Designing an antibody Fv against a DUF3791 domain-containing protein

The target, a DUF3791 domain-containing protein from Bacillota, has a single tryptophan. It lies on a strand, in a site that mixes aromatic and aliphatic side chains with several charged ones. Because all structures and binding effects described here are model predictions, experiments might show something different.

Target sequence: MEYSEVLSYFKNDIRNNPDIEIILLKHGYMIFYWDDVEHSYYHISELIQSPEKLYEILNKEFEK

Starting Fv: VH: QVQLQQSGAELVRPGTSVKMSCKAAGYNRTKFYIGWIKQRPGHGLEWIGDILISNGATNYNEKFKVKATLTADTSSVTAYMQLSSLTSEDSAIYYCTRSIMRAFIYWGQGTLVTVSA VL: DIVMTQSPSSLAMSVGQKVTLSCKSSQSLFSEKHKLNLLAWYQQKPGQSPKMLVYFASLSLSGVPDRFIGSGSGTDFTLTISSVQAEDLADYFCQQGLKLPLTFGAGTKLELK

In silico complex, binder last:
């Protein structure tokens, strides 16, 4: 499993969700979760260093 | 890719106002802040404030609260900064930035403002 | 306001030398809510906009060379360049994101001998 396959599978879900942002860092990805009440991020993921973990997190987030 | 495109350089007289823009291209969301940073030789980097694109809510550095007015156009994903009552102390490069958790990940190219008598 | 103090103010180095830049904050930058230090490092080359190198004190951005290593916690932070290259000629700034107003250090100018 590759990161590109995971991101492609969730492409529309990511594009259509205004409350998350996914940032590529040198050694993996981080996901930032927006809070409409405080207008900031209520949760920030750990550094995600495998495609399988990224899939697990996004699958849970988008209820697929 | 997010790109921040700033308006061009301004040569203006003391006592006037100037309004500059920062367009966030390549992004299809509005729940983020555009910040403004002043840079003068010998004075480092100073955070002026920021604005939430989705609703126009602002945070100001108290030092700049009278000098700067931040506005946004949500539909065009563009932020504006107006500087009033210009003096030579306002001559600087002004950057817009896009922040995530109050760190400036994306920077515009800067707008040079020169206030000349 | 949180005061950010950088040292040295300037430094001249030869290619290949190890460089350690210091940034100290007047208050801890550790966010209890997020369990992260809200400290970023930026590089600004002559005539260019600043560019973020390090996020959350120690997480390098994609595309940043391996020689750049952020470390530290609380009030004491360092940016290490393990083997300086000619293209590293720049000003380096630290910045805190914990409390408004957001504040920067005065910077360190890195020059090559």
């Amino acid at each position: 499993m590759e990161y590109s396959e995971v991101l492609s599978y969730f492409k529309n879900d990511i594009r259509n969700n205004p409350d998350i942002e996914i940032i590529l860092l040198k050694h993996g990805y981080m996901i930032f979760y927006w809070d409409d009440v405080e207008h900031s991020y209520y949760h920030i993921s750990e550094l995600i260093q495998s495609p399988e973990k990224l899939y697990e997190i996004l699958n849970k987030e988008f209820e697929k | 890719q997010v790109q921040l495109q700033q308006s061009g350089a301004e040569l203006v007289r003391p006592g006037t106002s100037v309004k500059m823009s920062c367009k966030a291209a390549g992004y299809n969301r509005t729940k983020f802040y555009i910040g403004w940073i002043k840079q003068r030789p010998g004075h480092g980097l100073e955070w002026i404030g920021d604005i939430l694109i989705s609703n126009g809510a602002t945070n100001y550095n108290e030092k700049f609260k009278v000098k700067a007015t931040l506005t946004a156009d949500t539909s065009s994903v563009t932020a504006y900064m107006q500087l009033s009552s210009l003096t030579s102390e306002d001559s600087a490069i002004y950057y817009c930035t896009r922040s995530i958790m109050r760190a400036f990940i994306y920077w515009g190219q800067g707008t040079l403002v020169t206030v000349s008598a | 306001d949180i005061v950010m103090t950088q040292s040295p103010s300037s430094l001249a180095m030869s290619v290949g030398q190890k460089v350690t830049l210091s940034c100290k904050s007047s208050q801890s930058l550790f966010s209890e809510k997020h369990k992260l230090n809200l400290l970023a490092w930026y590089q600004q080359k002559p005539g260019q906009s600043p560019k973020m190198l390090v996020y959350f004190a120690s997480l390098s951005l994609s595309g940043v060379p391996d020689r750049f290593i952020g470390s530290g916690s609380g009030t004491d932070f360092t940016l290490t360049i393990s083997s300086v290259q000619a293209e590293d000629l720049a000003d380096y700034f630290c910045q805190q994101g914990l409390k408004l107003p957001l504040t920067f250090g005065a910077g360190t100018k890195l020059e090559l001998k």

Numbering runs sequentially along each chain and follows no antibody scheme. Binder residues are labelled VH or VL, and unlabelled residues belong to the target.

In the starting model, VH Lys31, VH Tyr33 and VH Leu52 surrounded that tryptophan, Trp34. VH Arg29 and VH Arg98 formed salt bridges with Glu21, while CDR-H3 lay across Ile23, Phe32, Tyr41 and Ile44. CDR-L2 covered Leu25 and Met30 and reached Lys26. Each variant was made from the current lead, the best design up to that point, and compared with it.

1. Taken on its own, VH A57R appeared to favor binding in the model. The alanine in CDR-H2 had made no steady contact, whereas the long arginine reached His39 and packed against it. Nearby, VH Tyr33 traded Trp34 for Ser40, and VH Lys31 lost its salt bridge to Asp36 but gained a backbone hydrogen bond to Tyr41. The benefit may have come from the added reach or from this rearrangement. The variant became the current lead.

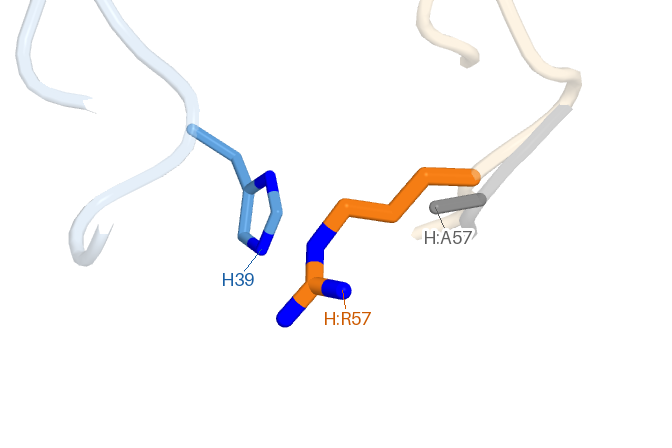
VH A57R beside His39, with the old side chain in gray, the new one in orange and target residues in blue. Only one of the repeated predictions is pictured each time, with dashes for its possible hydrogen bonds; the discussion ignores those that don't recur across predictions.

2. Introducing VL S60E left the predicted affinity essentially unchanged. Like the serine, the glutamate packed against Lys26 and shared a backbone-to-backbone hydrogen bond with it. No salt bridge formed despite the opposite charges, so this CDR-L2 position seemed to act mainly through its main chain.

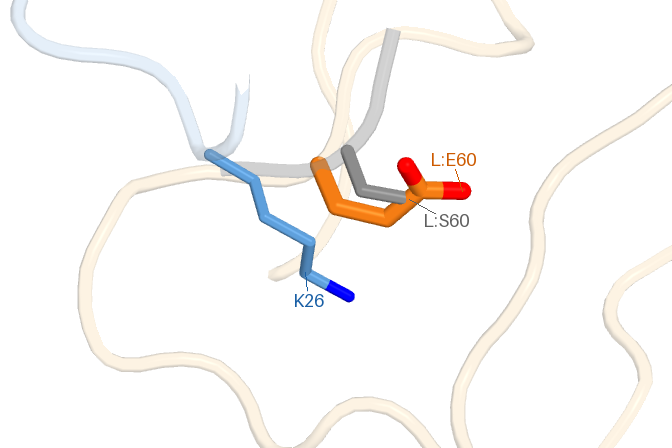
VL S60E beside Lys26.

3. VL Y55L gave a binder predicted to be about as potent as the current lead. The framework tyrosine had rested against Ile23, Leu25 and Phe32, while the smaller leucine only grazed Leu25. That packing was apparently dispensable, or was offset by shifts elsewhere.

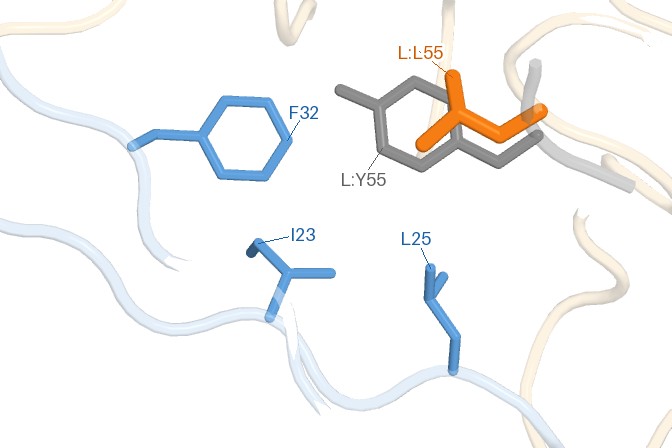
VL Y55L with Ile23, Leu25 and Phe32.

4. By itself, VL L61D appeared to disfavor binding in the model. The CDR-L2 leucine had packed against Leu25, but the aspartate made only glancing contact with Leu24, Leu25 and Lys26. A carboxylate is costly to strip of water, and placing one beside two leucines with no salt bridge in return probably explained the loss.

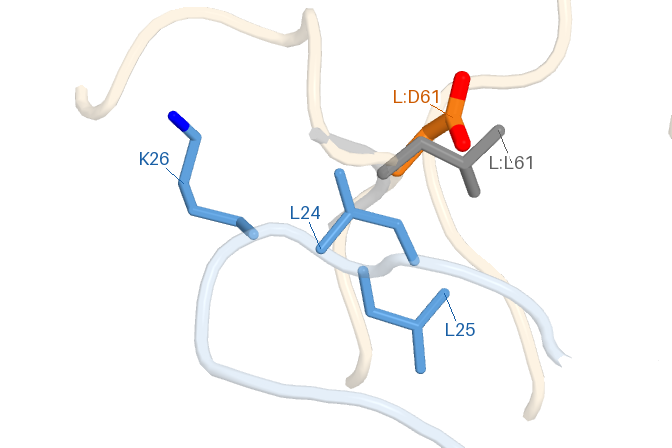
VL L61D with Leu24, Leu25 and Lys26.

5. Introducing VH R98H decreased the predicted affinity. In CDR-H3, the salt bridge to Glu21 gave way to a hydrogen bond, and VH Arg29 lost its bridge to the same glutamate. Histidine is shorter than arginine and mostly uncharged at neutral pH, so it was probably a poorer partner for this acid.

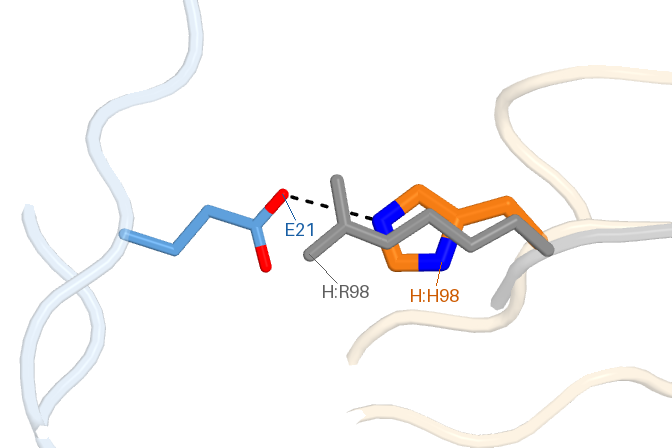
VH R98H beside Glu21.

6. VL S60L left the binder about equally potent in the prediction. Leucine kept both the main-chain hydrogen bond and the packing with Lys26. The extra hydrophobic bulk found no new partner, in keeping with a contact that depended little on the side chain.

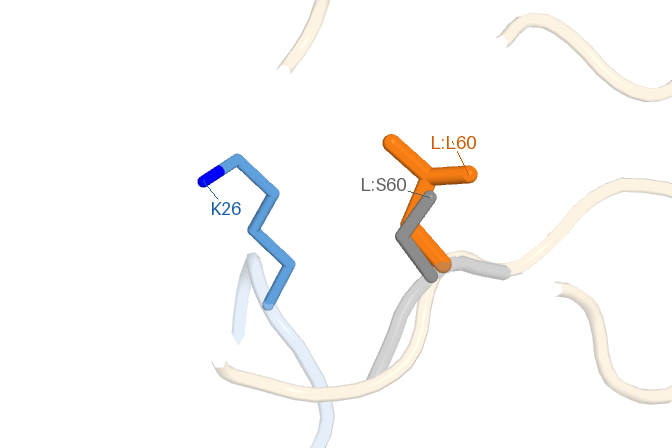
VL S60L beside Lys26.

7. Taken alone, VL S60R was predicted to disfavor binding strongly. The arginine preserved the serine's contacts with Lys26 and even added a hydrogen bond to His27, so the local contacts did not explain the result. Since glutamate and leucine had been tolerated here, one plausible cause was repulsion between the new positive charge and Lys26.

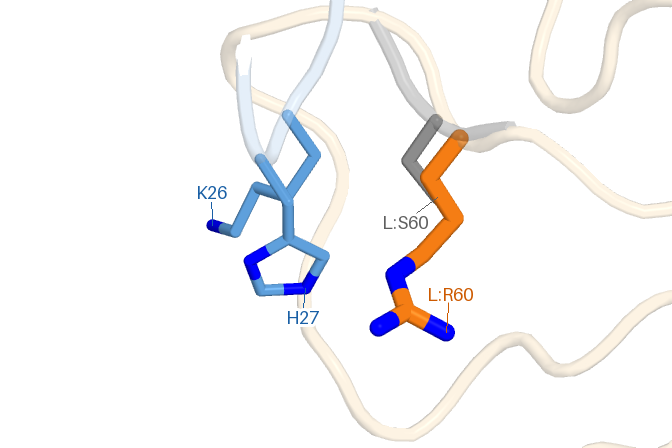
VL S60R with Lys26 and His27.

8. Introducing VH I100L and VL L61M together increased the predicted affinity. In CDR-H3, leucine kept the isoleucine's contacts with Glu21, Ile23 and Phe32 and added Tyr41. The methionine packed against Leu25 as its predecessor had, and neighboring VL Ser62 now met Leu25 too. Both mutations changed shape while staying hydrophobic, which may have improved the fit, but neither could be credited separately. This variant, which also retained VH A57R, became the current lead.

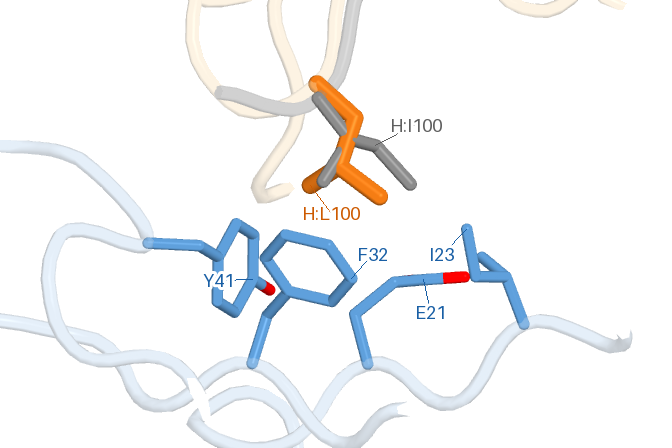
VH I100L with Glu21, Ile23, Phe32 and Tyr41.

9. VL H34F yielded a binder of much the same predicted potency as the new lead. The CDR-L1 histidine had hydrogen-bonded to the backbone of Tyr42 and packed against Tyr42 and Ile44. Phenylalanine, whose ring cannot make that bond, settled against Tyr41, His43 and Ile44. The new packing may have compensated for the lost polar contact.

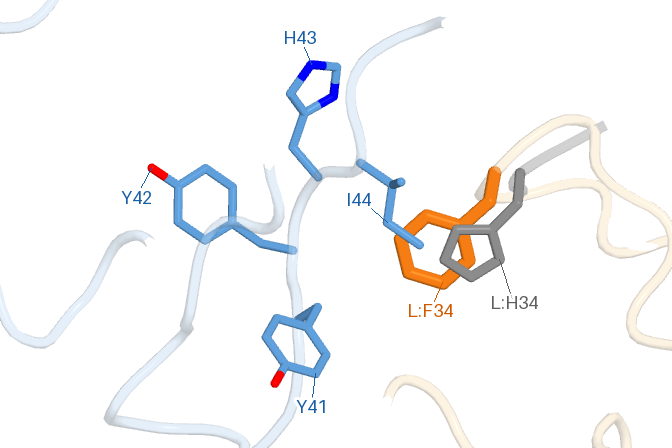
VL H34F with Tyr41, Tyr42, His43 and Ile44.

10. On its own, VL S62T appeared binding-neutral in the model. Threonine lay against Leu24 and Leu25 just as serine had. Its extra methyl group reached no further target residue, suggesting that there was room here but little to gain.

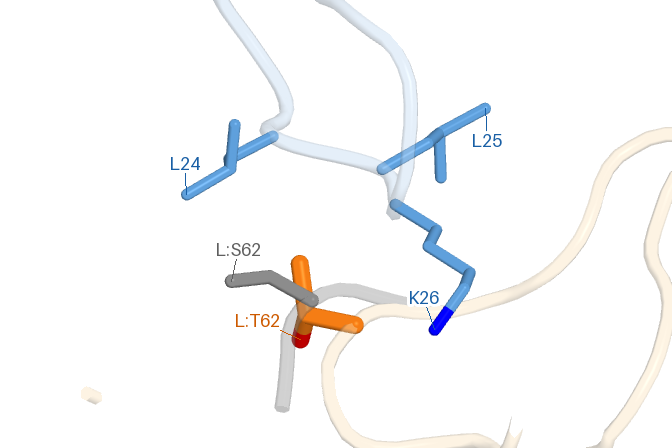
VL S62T with Leu24, Leu25 and Lys26.

11. Introducing VH R29K with VL H34F left the predicted affinity about where it was. The CDR-H1 arginine had bridged to Glu21 and hydrogen-bonded to Tyr41 and the backbones of Asn17, Pro18 and Ile20. Lysine gave up Glu21 and Tyr41, bonding to the backbones of Ile14, Asn17 and Ile20 and leaning on Arg15. The phenylalanine repeated its earlier packing. Either cation seemed able to serve this cluster of backbone carbonyls.

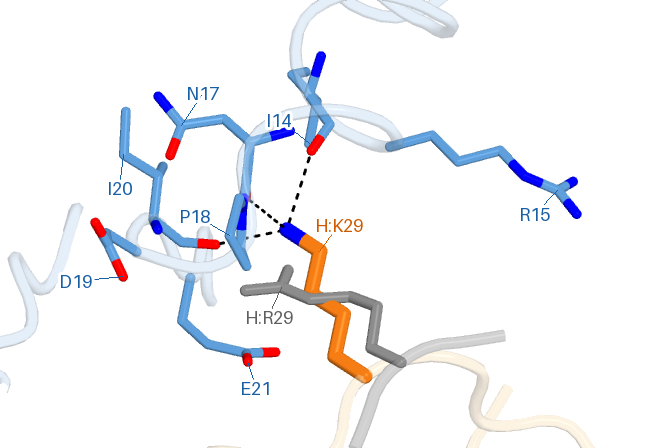
VH R29K with Ile14, Arg15, Asn17, Pro18, Asp19, Ile20 and Glu21.

12. VH M101A left the binder roughly as potent as the current lead in the model. The CDR-H3 methionine had spanned Phe32, Tyr42 and Ile44, whereas alanine touched only Tyr41. The contacts did not explain why so large a truncation was tolerated.

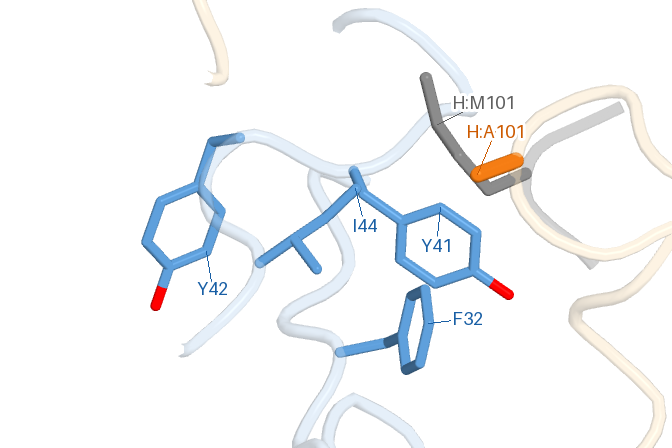
VH M101A with Phe32, Tyr41, Tyr42 and Ile44.

13. Taken by itself, VL M61S was predicted to be binding-neutral. Serine gave up the methionine's packing on Leu25 and merely brushed Leu25 and Lys26. Aspartate had made similarly faint contact and fared worse, although in an earlier lead. Its penalty therefore seemed to come more from charge than from lost packing.

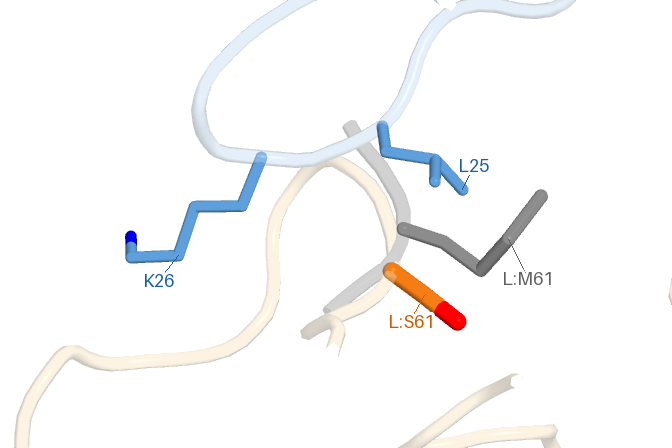
VL M61S with Leu25 and Lys26.

14. Introducing VL F56Y lowered the predicted affinity. The CDR-L2 phenylalanine had sat against Met30, Phe32 and Ile44, but tyrosine kept only a faint contact with Ile44. The two side chains differ by a hydroxyl group, which probably found neither room nor a bonding partner on this nonpolar patch and displaced the ring.

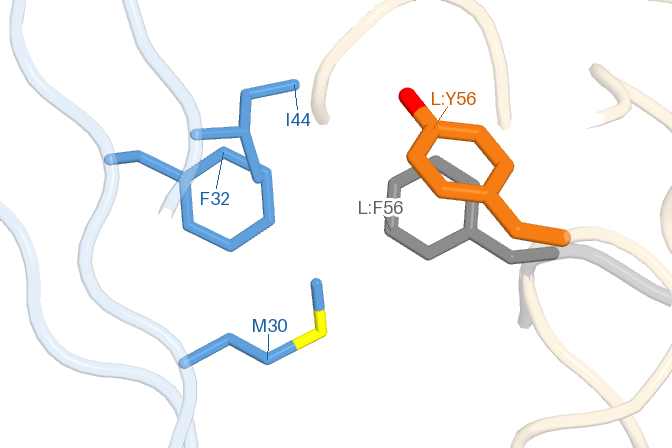
VL F56Y with Met30, Phe32 and Ile44.

15. VL S60V gave a binder expected to be as potent as the current lead, or nearly so. The branched valine retained the backbone hydrogen bond and the packing with Lys26, and nothing shifted elsewhere. Of the replacements tried here, only the positively charged one had carried a penalty.

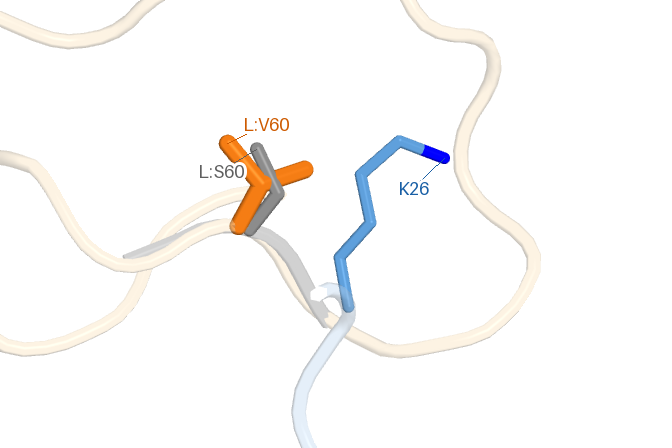
VL S60V beside Lys26.

16. Taken together, VL H34F and VL S60L appeared binding-neutral in the model. Phenylalanine again exchanged the histidine's hydrogen bond to Tyr42 for packing against Tyr41 and His43, while keeping Ile44. Leucine preserved the serine's hold on Lys26. Each mutation had been neutral alone, and pairing them revealed no cooperation.

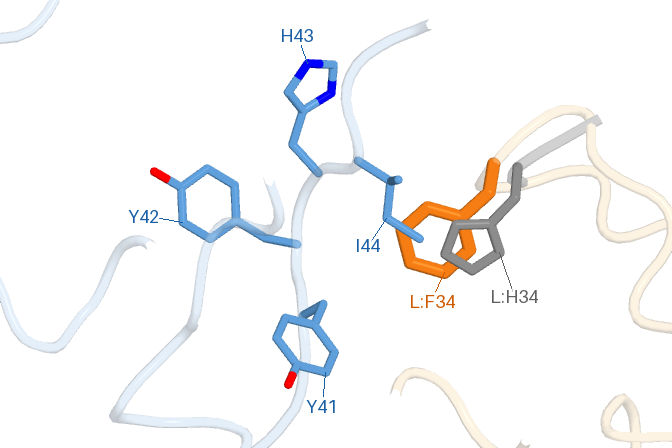
VL H34F with Tyr41, Tyr42, His43 and Ile44.

17. Introducing VL Y55V and VL S62D made little difference to the predicted affinity. The tyrosine had packed against Phe32 in this lead, and valine touched Leu25 instead. Aspartate kept the serine's contacts with Leu24 and Leu25. An acid thus seemed acceptable at VL position 62, perhaps because it stayed better solvated than at 61, although the paired mutations could have masked one another.

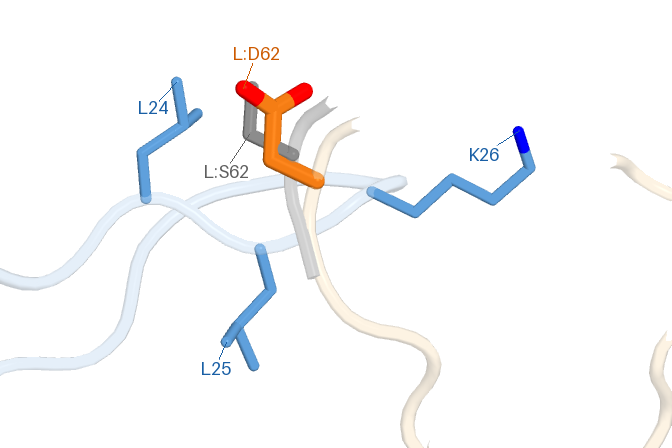
VL S62D with Leu24, Leu25 and Lys26.

The best design overall was variant 8, which carried VH A57R, VH I100L and VL L61M. It was predicted to bind far better than the starting Fv, and its interface was modelled with confidence.

Final Fv: VH: QVQLQQSGAELVRPGTSVKMSCKAAGYNRTKFYIGWIKQRPGHGLEWIGDILISNGRTNYNEKFKVKATLTADTSSVTAYMQLSSLTSEDSAIYYCTRSLMRAFIYWGQGTLVTVSA VL: DIVMTQSPSSLAMSVGQKVTLSCKSSQSLFSEKHKLNLLAWYQQKPGQSPKMLVYFASLSMSGVPDRFIGSGSGTDFTLTISSVQAEDLADYFCQQGLKLPLTFGAGTKLELK

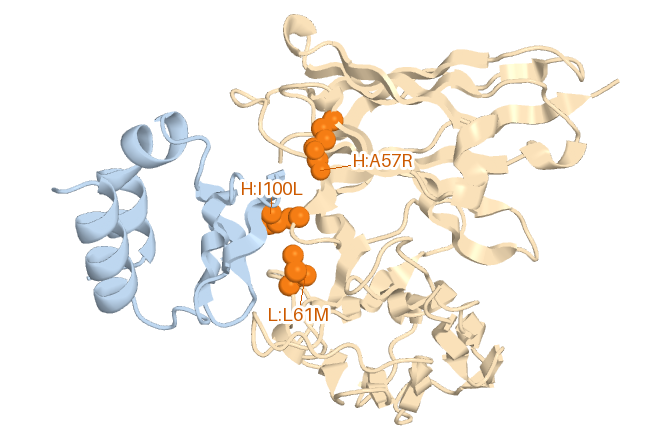
The whole final complex, with the target in pale blue, the binder in pale orange and the side chains that differ from the start as orange spheres.

For this target, the predictions favored nonpolar cover for the strands, with suitable charges around it. The clearest preferences were for phenylalanine at VL 56, against Met30, Phe32 and Ile44, and for arginine at VH 98, paired with Glu21. Arginine at VH 57, long enough to reach His39, was preferred to alanine. Leucine at VH 100, over Ile23, Phe32 and Tyr41, and methionine at VL 61, beside Leu25, were favored as a pair, although serine also served at VL 61.

Other contacts allowed more freedom. VH 29 accepted either arginine or lysine against the backbone near Asn17, and VL 34 accepted either histidine or phenylalanine beside Ile44. VL 55 and VH 101 tolerated smaller side chains, and VL 62 took threonine or, in a double mutant, aspartate. VL 60 held Lys26 through its backbone with polar, acidic or aliphatic side chains alike.

The predictions argued against a hydroxyl on the VL 56 ring, histidine in place of VH Arg98, an acid at VL 61 and, most strongly, arginine at VL 60 next to the target's Lys26.